The target is an ester cyclase from Actinomycetes, possibly just one domain of it.

Target sequence: MNLLEQKYERWNSRDFEGAAACYTEDGTHHDQTLGLTWTPKEFAEFTKLMFDVIPELRFEIVHSFQTDSYVAGELVMYGRFENDIGDVKATGKPLKVHVATFGEIRDGKIHRMTDYYNKLELTGEA

Starting nanobody, numbered sequentially along the chain: QVQLVESGGGLVQAEGSLRLSCLVSGDYSDNGALGWYRQAPGKQREFVARIYPGGLASYADSVRGRFTISKDNSKKTLYLQMGSLQPEDTAVYYCRLSGIGMYWGQGTQVTVSS

The two are predicted to dock like this:
């Protein structure tokens, strides 16, 4: 099981500390679509919050591969907005967000991970 | 580049209230997550509160119910309303932006006297 598979299995099991531990201590996570950069702990806290407020949130890996220096994959995020989240009004539409993710590996852990996706799929306008 | 400038710190008595402000300037994006951290003397910097795009907020357990984070996008200003202050809240408070880059402000001192 490669680093991407380990991380997302831990996310789906709500093991947020275990998922953050897949990163180096000084690692970073980048949401390139929204222009957000996080420490692994900050990203885990954000992801934990999303699991709390989005019913049926889960991730599926379609493809993944790993070399000594890189891990990458294609995944899908599923979920449904059933309640308003802050200023964002619930649409009732199911979420299905296709994500490409690329990571650099250092010392057997993710040192830098970057996500790309279509913003319209996240907002439900796709 | 983005600059973060905190203000509103000072000396306050226990059980008192204080509001911190953080002005965000430069190439700021509304998609960024804004937050507050604090560092007491001899301790590590710790998370206090964060507000995400869309307005959802998260708090450290030690401040939940006493502090409120908010932002005013028209003024490009992040706020921390601090209530029921205790001496343990004494620290330098830092504004943080997690956007295209990761940025810190210079800090503002909050001192709570008993």

All structures and outcomes here are computed predictions, untested by experiment.

## Step 1: Positions 50 and 99

Changing R to K at position 50 and G to Y at 99 renders the nanobody far less potent in predicted binding. In the parent (the best design so far), R50 in CDR2 forms salt bridges with target E42 and E45, while G99 in CDR3 hydrogen-bonds through its backbone to target T37. The variant finds no reliable pose and is dropped.

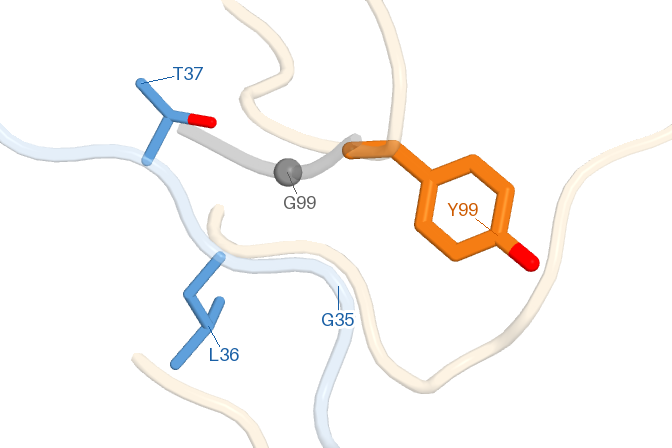
G to Y at 99 beside target G35, L36 and T37, with the old side chain gray, the new orange and target residues blue. Dashes in these pictures mark polar contacts in a single prediction; some don't hold up in repeat predictions, and the text doesn't count them.

## Step 2: Positions 31, 33 and 98

Changing N to Y at 31, A to M at 33 and S to N at 98 improves predicted binding. The old residues only graze the target. In CDR1, Y31 now rests against target L34 and K119, and M33 against target W38; in CDR3, N98 hydrogen-bonds to target E42 and the T37 backbone. Larger side chains probably bridge gaps, and all three are kept.

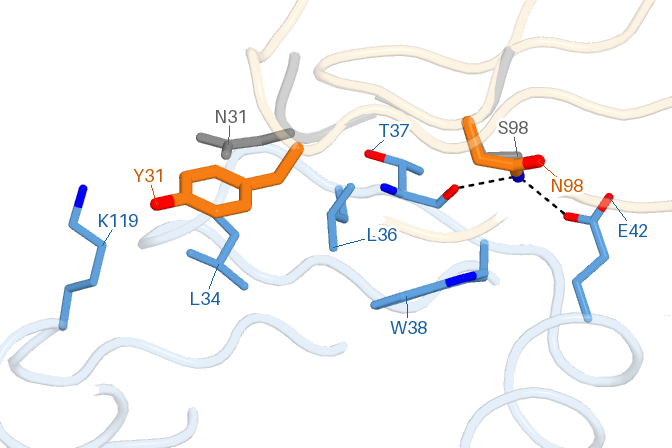
S to N at 98 and N to Y at 31, with target L34, T37, E42 and K119.

## Step 3: Positions 52, 54, 56 and 98

With Y to N at 52, G to F at 54, L to V at 56 and N to S at 98, the parent is predicted to remain much the better binder. Its Y52 lies against target F46 and L49, L56 also meets L49, and G54 makes a backbone hydrogen bond with target D87. Shrinking this hydrophobic cover may explain why no convincing complex emerges.

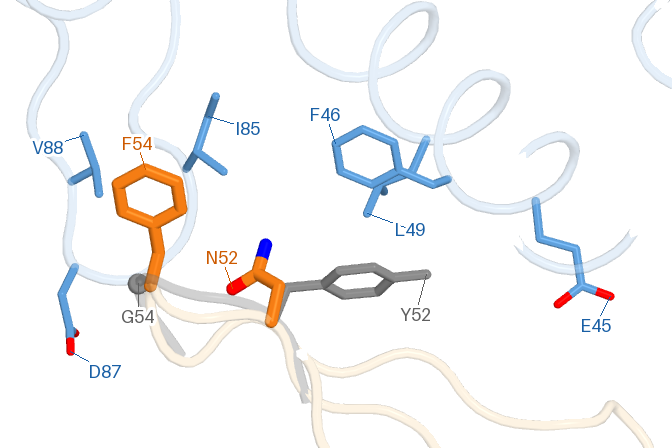
G to F at 54 and Y to N at 52, overlaid on the parent's pose near target F46, L49 and D87.

## Step 4: Positions 33, 98, 99 and 102

Changing M to L at 33, N to L at 98, G to N at 99 and M to Y at 102 renders the binder much weaker in prediction. Both parent methionines contact target W38, and leucine cannot reproduce N98's side-chain hydrogen bonds. Without a dependable pose, the cause stays uncertain; the parent stands.

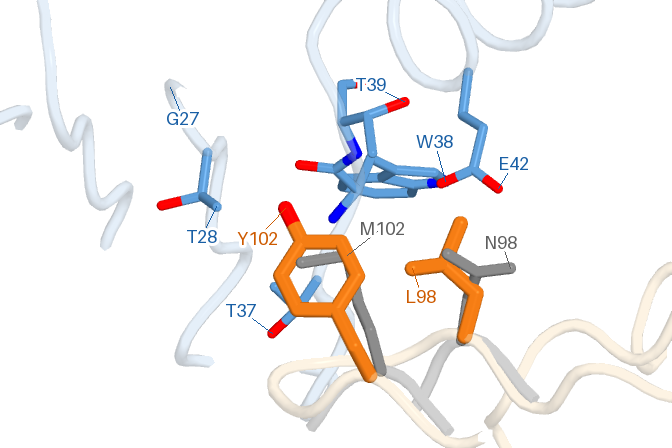
M to Y at 102 and N to L at 98, overlaid on the parent's pose near target T37, W38 and E42.

## Step 5: Positions 29 and 52

Changing S to I at 29 and Y to V at 52 sharply weakens predicted binding, and is rejected. The parent's S29 hydrogen-bonds to the backbone of target L34. Isoleucine lacks a hydroxyl, and valine may be too short to cover target F46 and L49. The placement becomes uncertain.

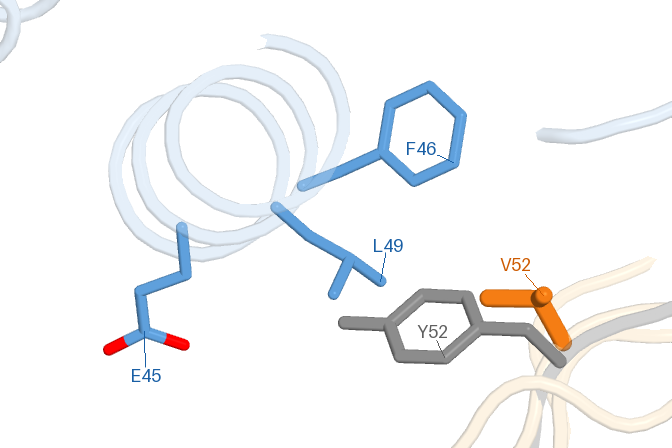
Y to V at 52, with target E45, F46 and L49.

## Step 6: Positions 31, 50, 100 and 102

Against Y to M at 31, R to G at 50, I to V at 100 and M to V at 102, the parent stays far ahead in predicted binding. Every replacement is smaller, putting at risk the packing against target L34, G35 and W38 and removing R50's salt bridge to target E42. No clear binding mode survives.

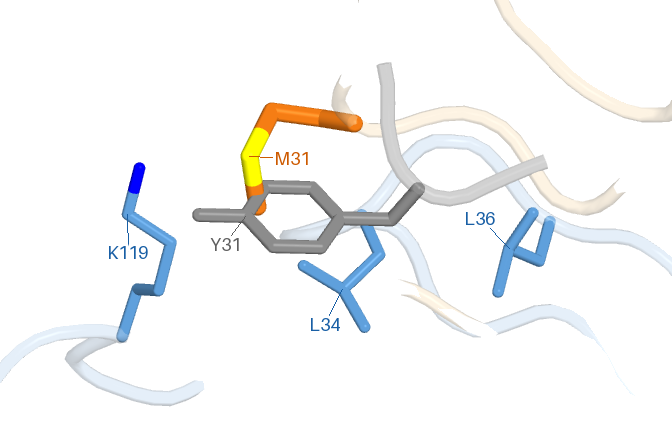
Y to M at 31, with target L34, L36 and K119.

## Step 7: Positions 99 and 100

Changing G to M at 99 and I to L at 100 makes the expected binding far weaker, with no settled pose, so neither is kept. In the parent, these residues pair through their backbones with target G35 and T37. That pairing may need a conformation that glycine at 99 adopts most easily.

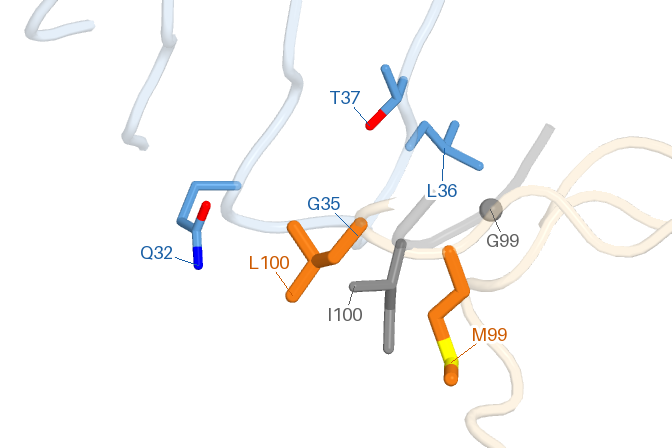
I to L at 100 and G to M at 99, with target G35, L36 and T37.

## Step 8: Positions 29, 98 and 99

Changing S to D at 29, N to Q at 98 and G to F at 99 greatly weakens computed binding and is discarded. All three parent residues hydrogen-bond to the target backbone, at L34 or T37. Added charge, length or bulk could upset that geometry, but no trustworthy pose shows which.

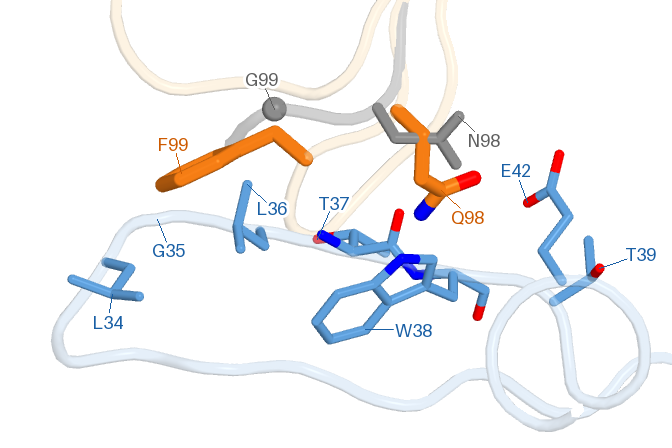
G to F at 99 and N to Q at 98, overlaid on the parent's pose near target T37 and E42.

## Step 9: Positions 98 and 102

With N to R at 98 and M to K at 102, the parent is expected to remain by far the stronger binder. Arginine might seem to suit target E42, but could be too long to mimic N98, while lysine brings charge to where M102 meets target T37 and W38. The variant cannot be placed reliably.

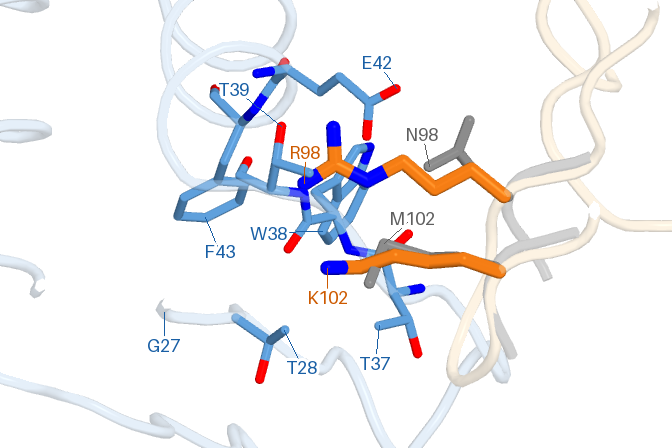
N to R at 98 and M to K at 102, overlaid on the parent's pose near target T37, W38 and E42.

## Step 10: Positions 31, 33 and 52

Changing Y to W at 31, M to Y at 33 and Y to I at 52 renders the binder far less potent in prediction, and is abandoned. Bigger rings may crowd target L34 and W38, while the aromatic partner of target F46 disappears. No credible pose remains.

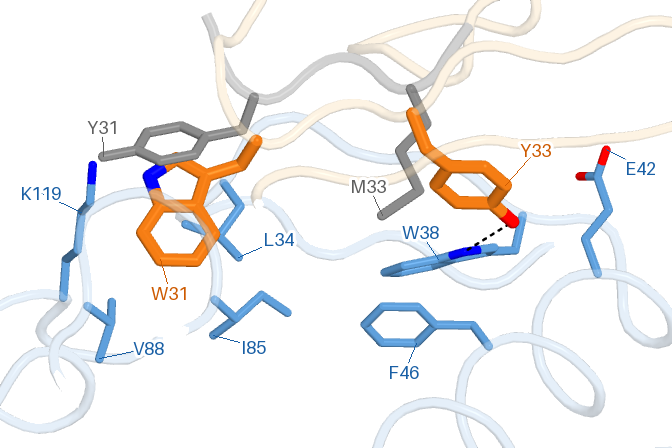
Y to W at 31 and M to Y at 33, with target L34, W38 and K119.

## Step 11: Positions 98, 101 and 102

Changing N to S at 98, G to E at 101 and M to F at 102 weakens predicted binding. S98 keeps the hydrogen bond to target T37 but loses that to E42, and F102 trades target W38 for T39. These losses apparently outweigh the gains, including E101's salt bridge to target R112 and Y52's hydrogen bond to target E45. The parent stays.

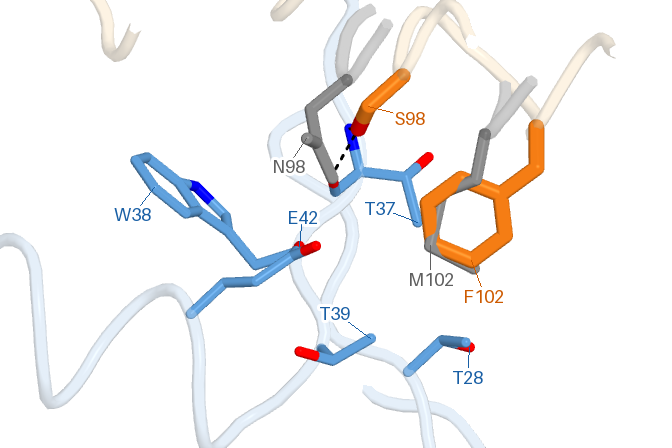
M to F at 102 and N to S at 98, with target T37, W38, T39 and E42.

## Step 12: Positions 100 and 101

With I to R at 100 and G to E at 101, the parent is outperformed in predicted binding and replaced. R100 keeps isoleucine's backbone hydrogen bonds to target G35 and T37, and E101, like glycine, only brushes T37. The contacts do not explain the gain.

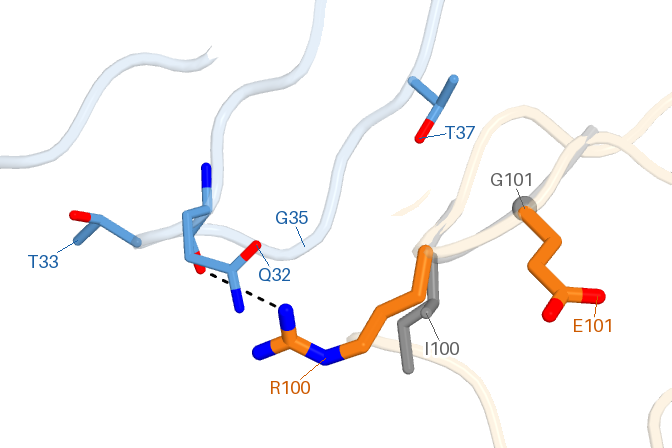
I to R at 100 and G to E at 101, with target Q32, G35 and T37.

## Step 13: Positions 52, 54 and 98

Changing Y to D at 52, G to F at 54 and N to S at 98 leaves predicted binding much weaker and the pose unresolved, so the parent continues. Aspartate is probably a poor substitute for a ring against hydrophobic target F46 and L49, especially with acidic E45 nearby.

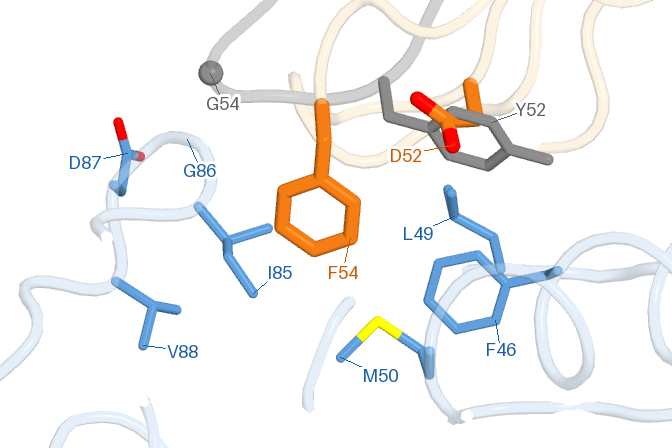
G to F at 54 and Y to D at 52, with target F46, L49 and D87.

## Step 14: Positions 32 and 54

Changing G to A at 32 and G to F at 54 improves predicted binding, and both are kept. A32 still only grazes target L36. F54 retains the backbone bond to target D87 and adds hydrophobic contact with target V88, while R50's salt bridge shifts from target E42 to E45. F54 can therefore fit, suggesting that its companion changes caused the setbacks in steps 3 and 13.

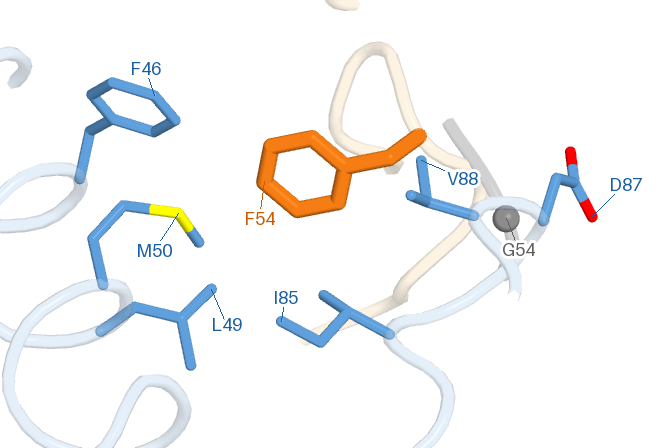
G to F at 54, with target F46, I85, D87 and V88.

## Step 15: Positions 28, 30, 53 and 56

With Y to I at 28, D to E at 30, P to G at 53 and L to V at 56, the parent is surpassed in computed binding and replaced. Positions 28 and 30 make no lasting contact. G53 gives up proline's contact with target L36, and V56 keeps target I85 but releases L49, which F54 now reaches. S29 gains a hydrogen bond to the target G35 backbone, while R50 loses its salt bridge. Smaller CDR2 neighbors may let F54 settle more closely.

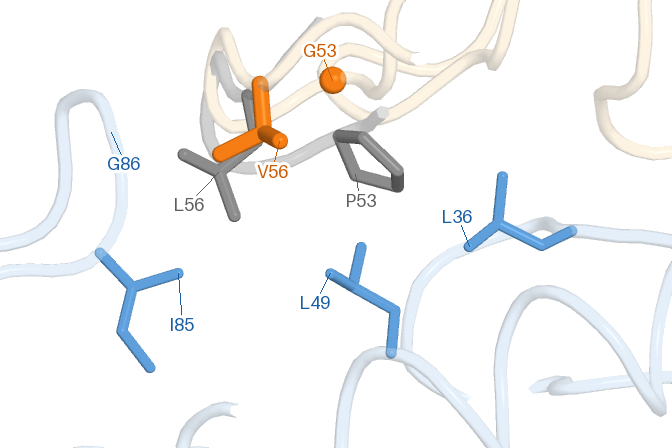
L to V at 56 and P to G at 53, with target L36, L49 and I85.

## Step 16: Positions 53, 54, 56 and 100

Changing G to K at 53, F to I at 54, V to R at 56 and R to L at 100 renders the binder far less potent in prediction, and is rejected. F54 nestles among target F46, L49, M50 and I85, whereas I54 only skims the last two and loses the D87 bond. K53 finds no stable partner, and R56 exchanges target I85 for L49. L100 preserves its backbone bonds, so CDR2 is the likelier source of trouble.

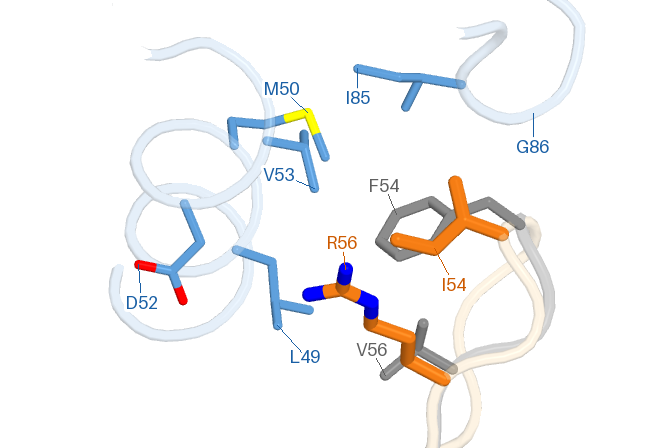
F to I at 54 and V to R at 56, with the parent overlaid on the new pose near target L49, M50 and I85.

## Step 17: Positions 29, 96, 98 and 99

Changing S to L at 29, R to F at 96, N to S at 98 and G to N at 99 severely weakens predicted binding, leaving no reliable pose, and is dropped. Phenylalanine cannot replace R96's salt bridge to target E42, and the other changes threaten hydrogen bonds to target G35, T37 and E42.

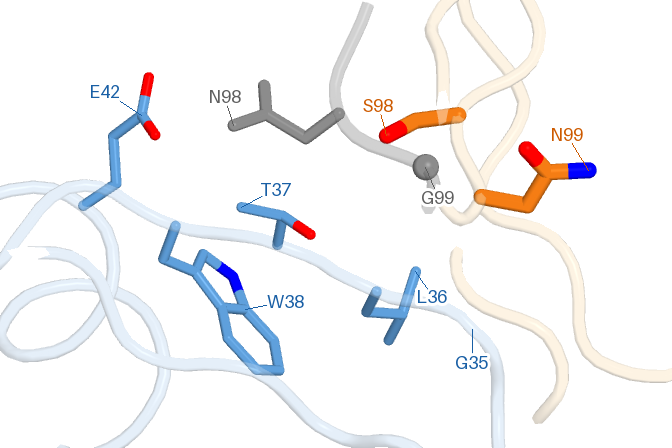
G to N at 99 and N to S at 98, with target G35, T37 and E42.

## What the predictions favor

The best design comes from step 15 and retains the changes of steps 2, 12 and 14. It is predicted to bind far better than the starting nanobody, with a confidently modelled interface.

Final sequence: QVQLVESGGGLVQAEGSLRLSCLVSGDISEYAMLGWYRQAPGKQREFVARIYGFGVASYADSVRGRFTISKDNSKKTLYLQMGSLQPEDTAVYYCRLNGREMYWGQGTQVTVSS

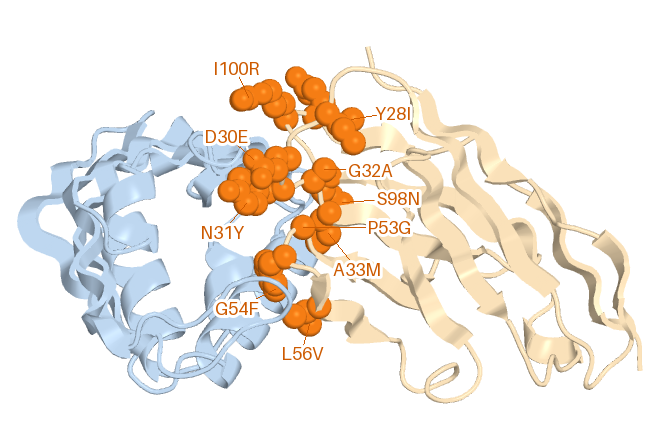
The final complex, target pale blue and binder pale orange, with side chains that differ from the start as orange spheres.

Because changes always come in groups, the role of each is inferred. The predictions favor backbone pairing of binder positions 99 and 100 with target G35 and T37, with glycine at 99 and more freedom at 100. Target E42 is best met by a positive R96 and hydrogen-bonding Y37 and N98, while the small, polar S29 suits the target backbone at G35.

The hydrophobic patch of target F46, L49, M50 and I85 favors aromatic Y52 and F54, with compact V56 alongside. Binder Y31 covers target L34 and L36, and flexible M33 and M102 flank target W38. The predictions argue against replacing G99, Y52 or N98, or shrinking F54: every variant that does so fares worse.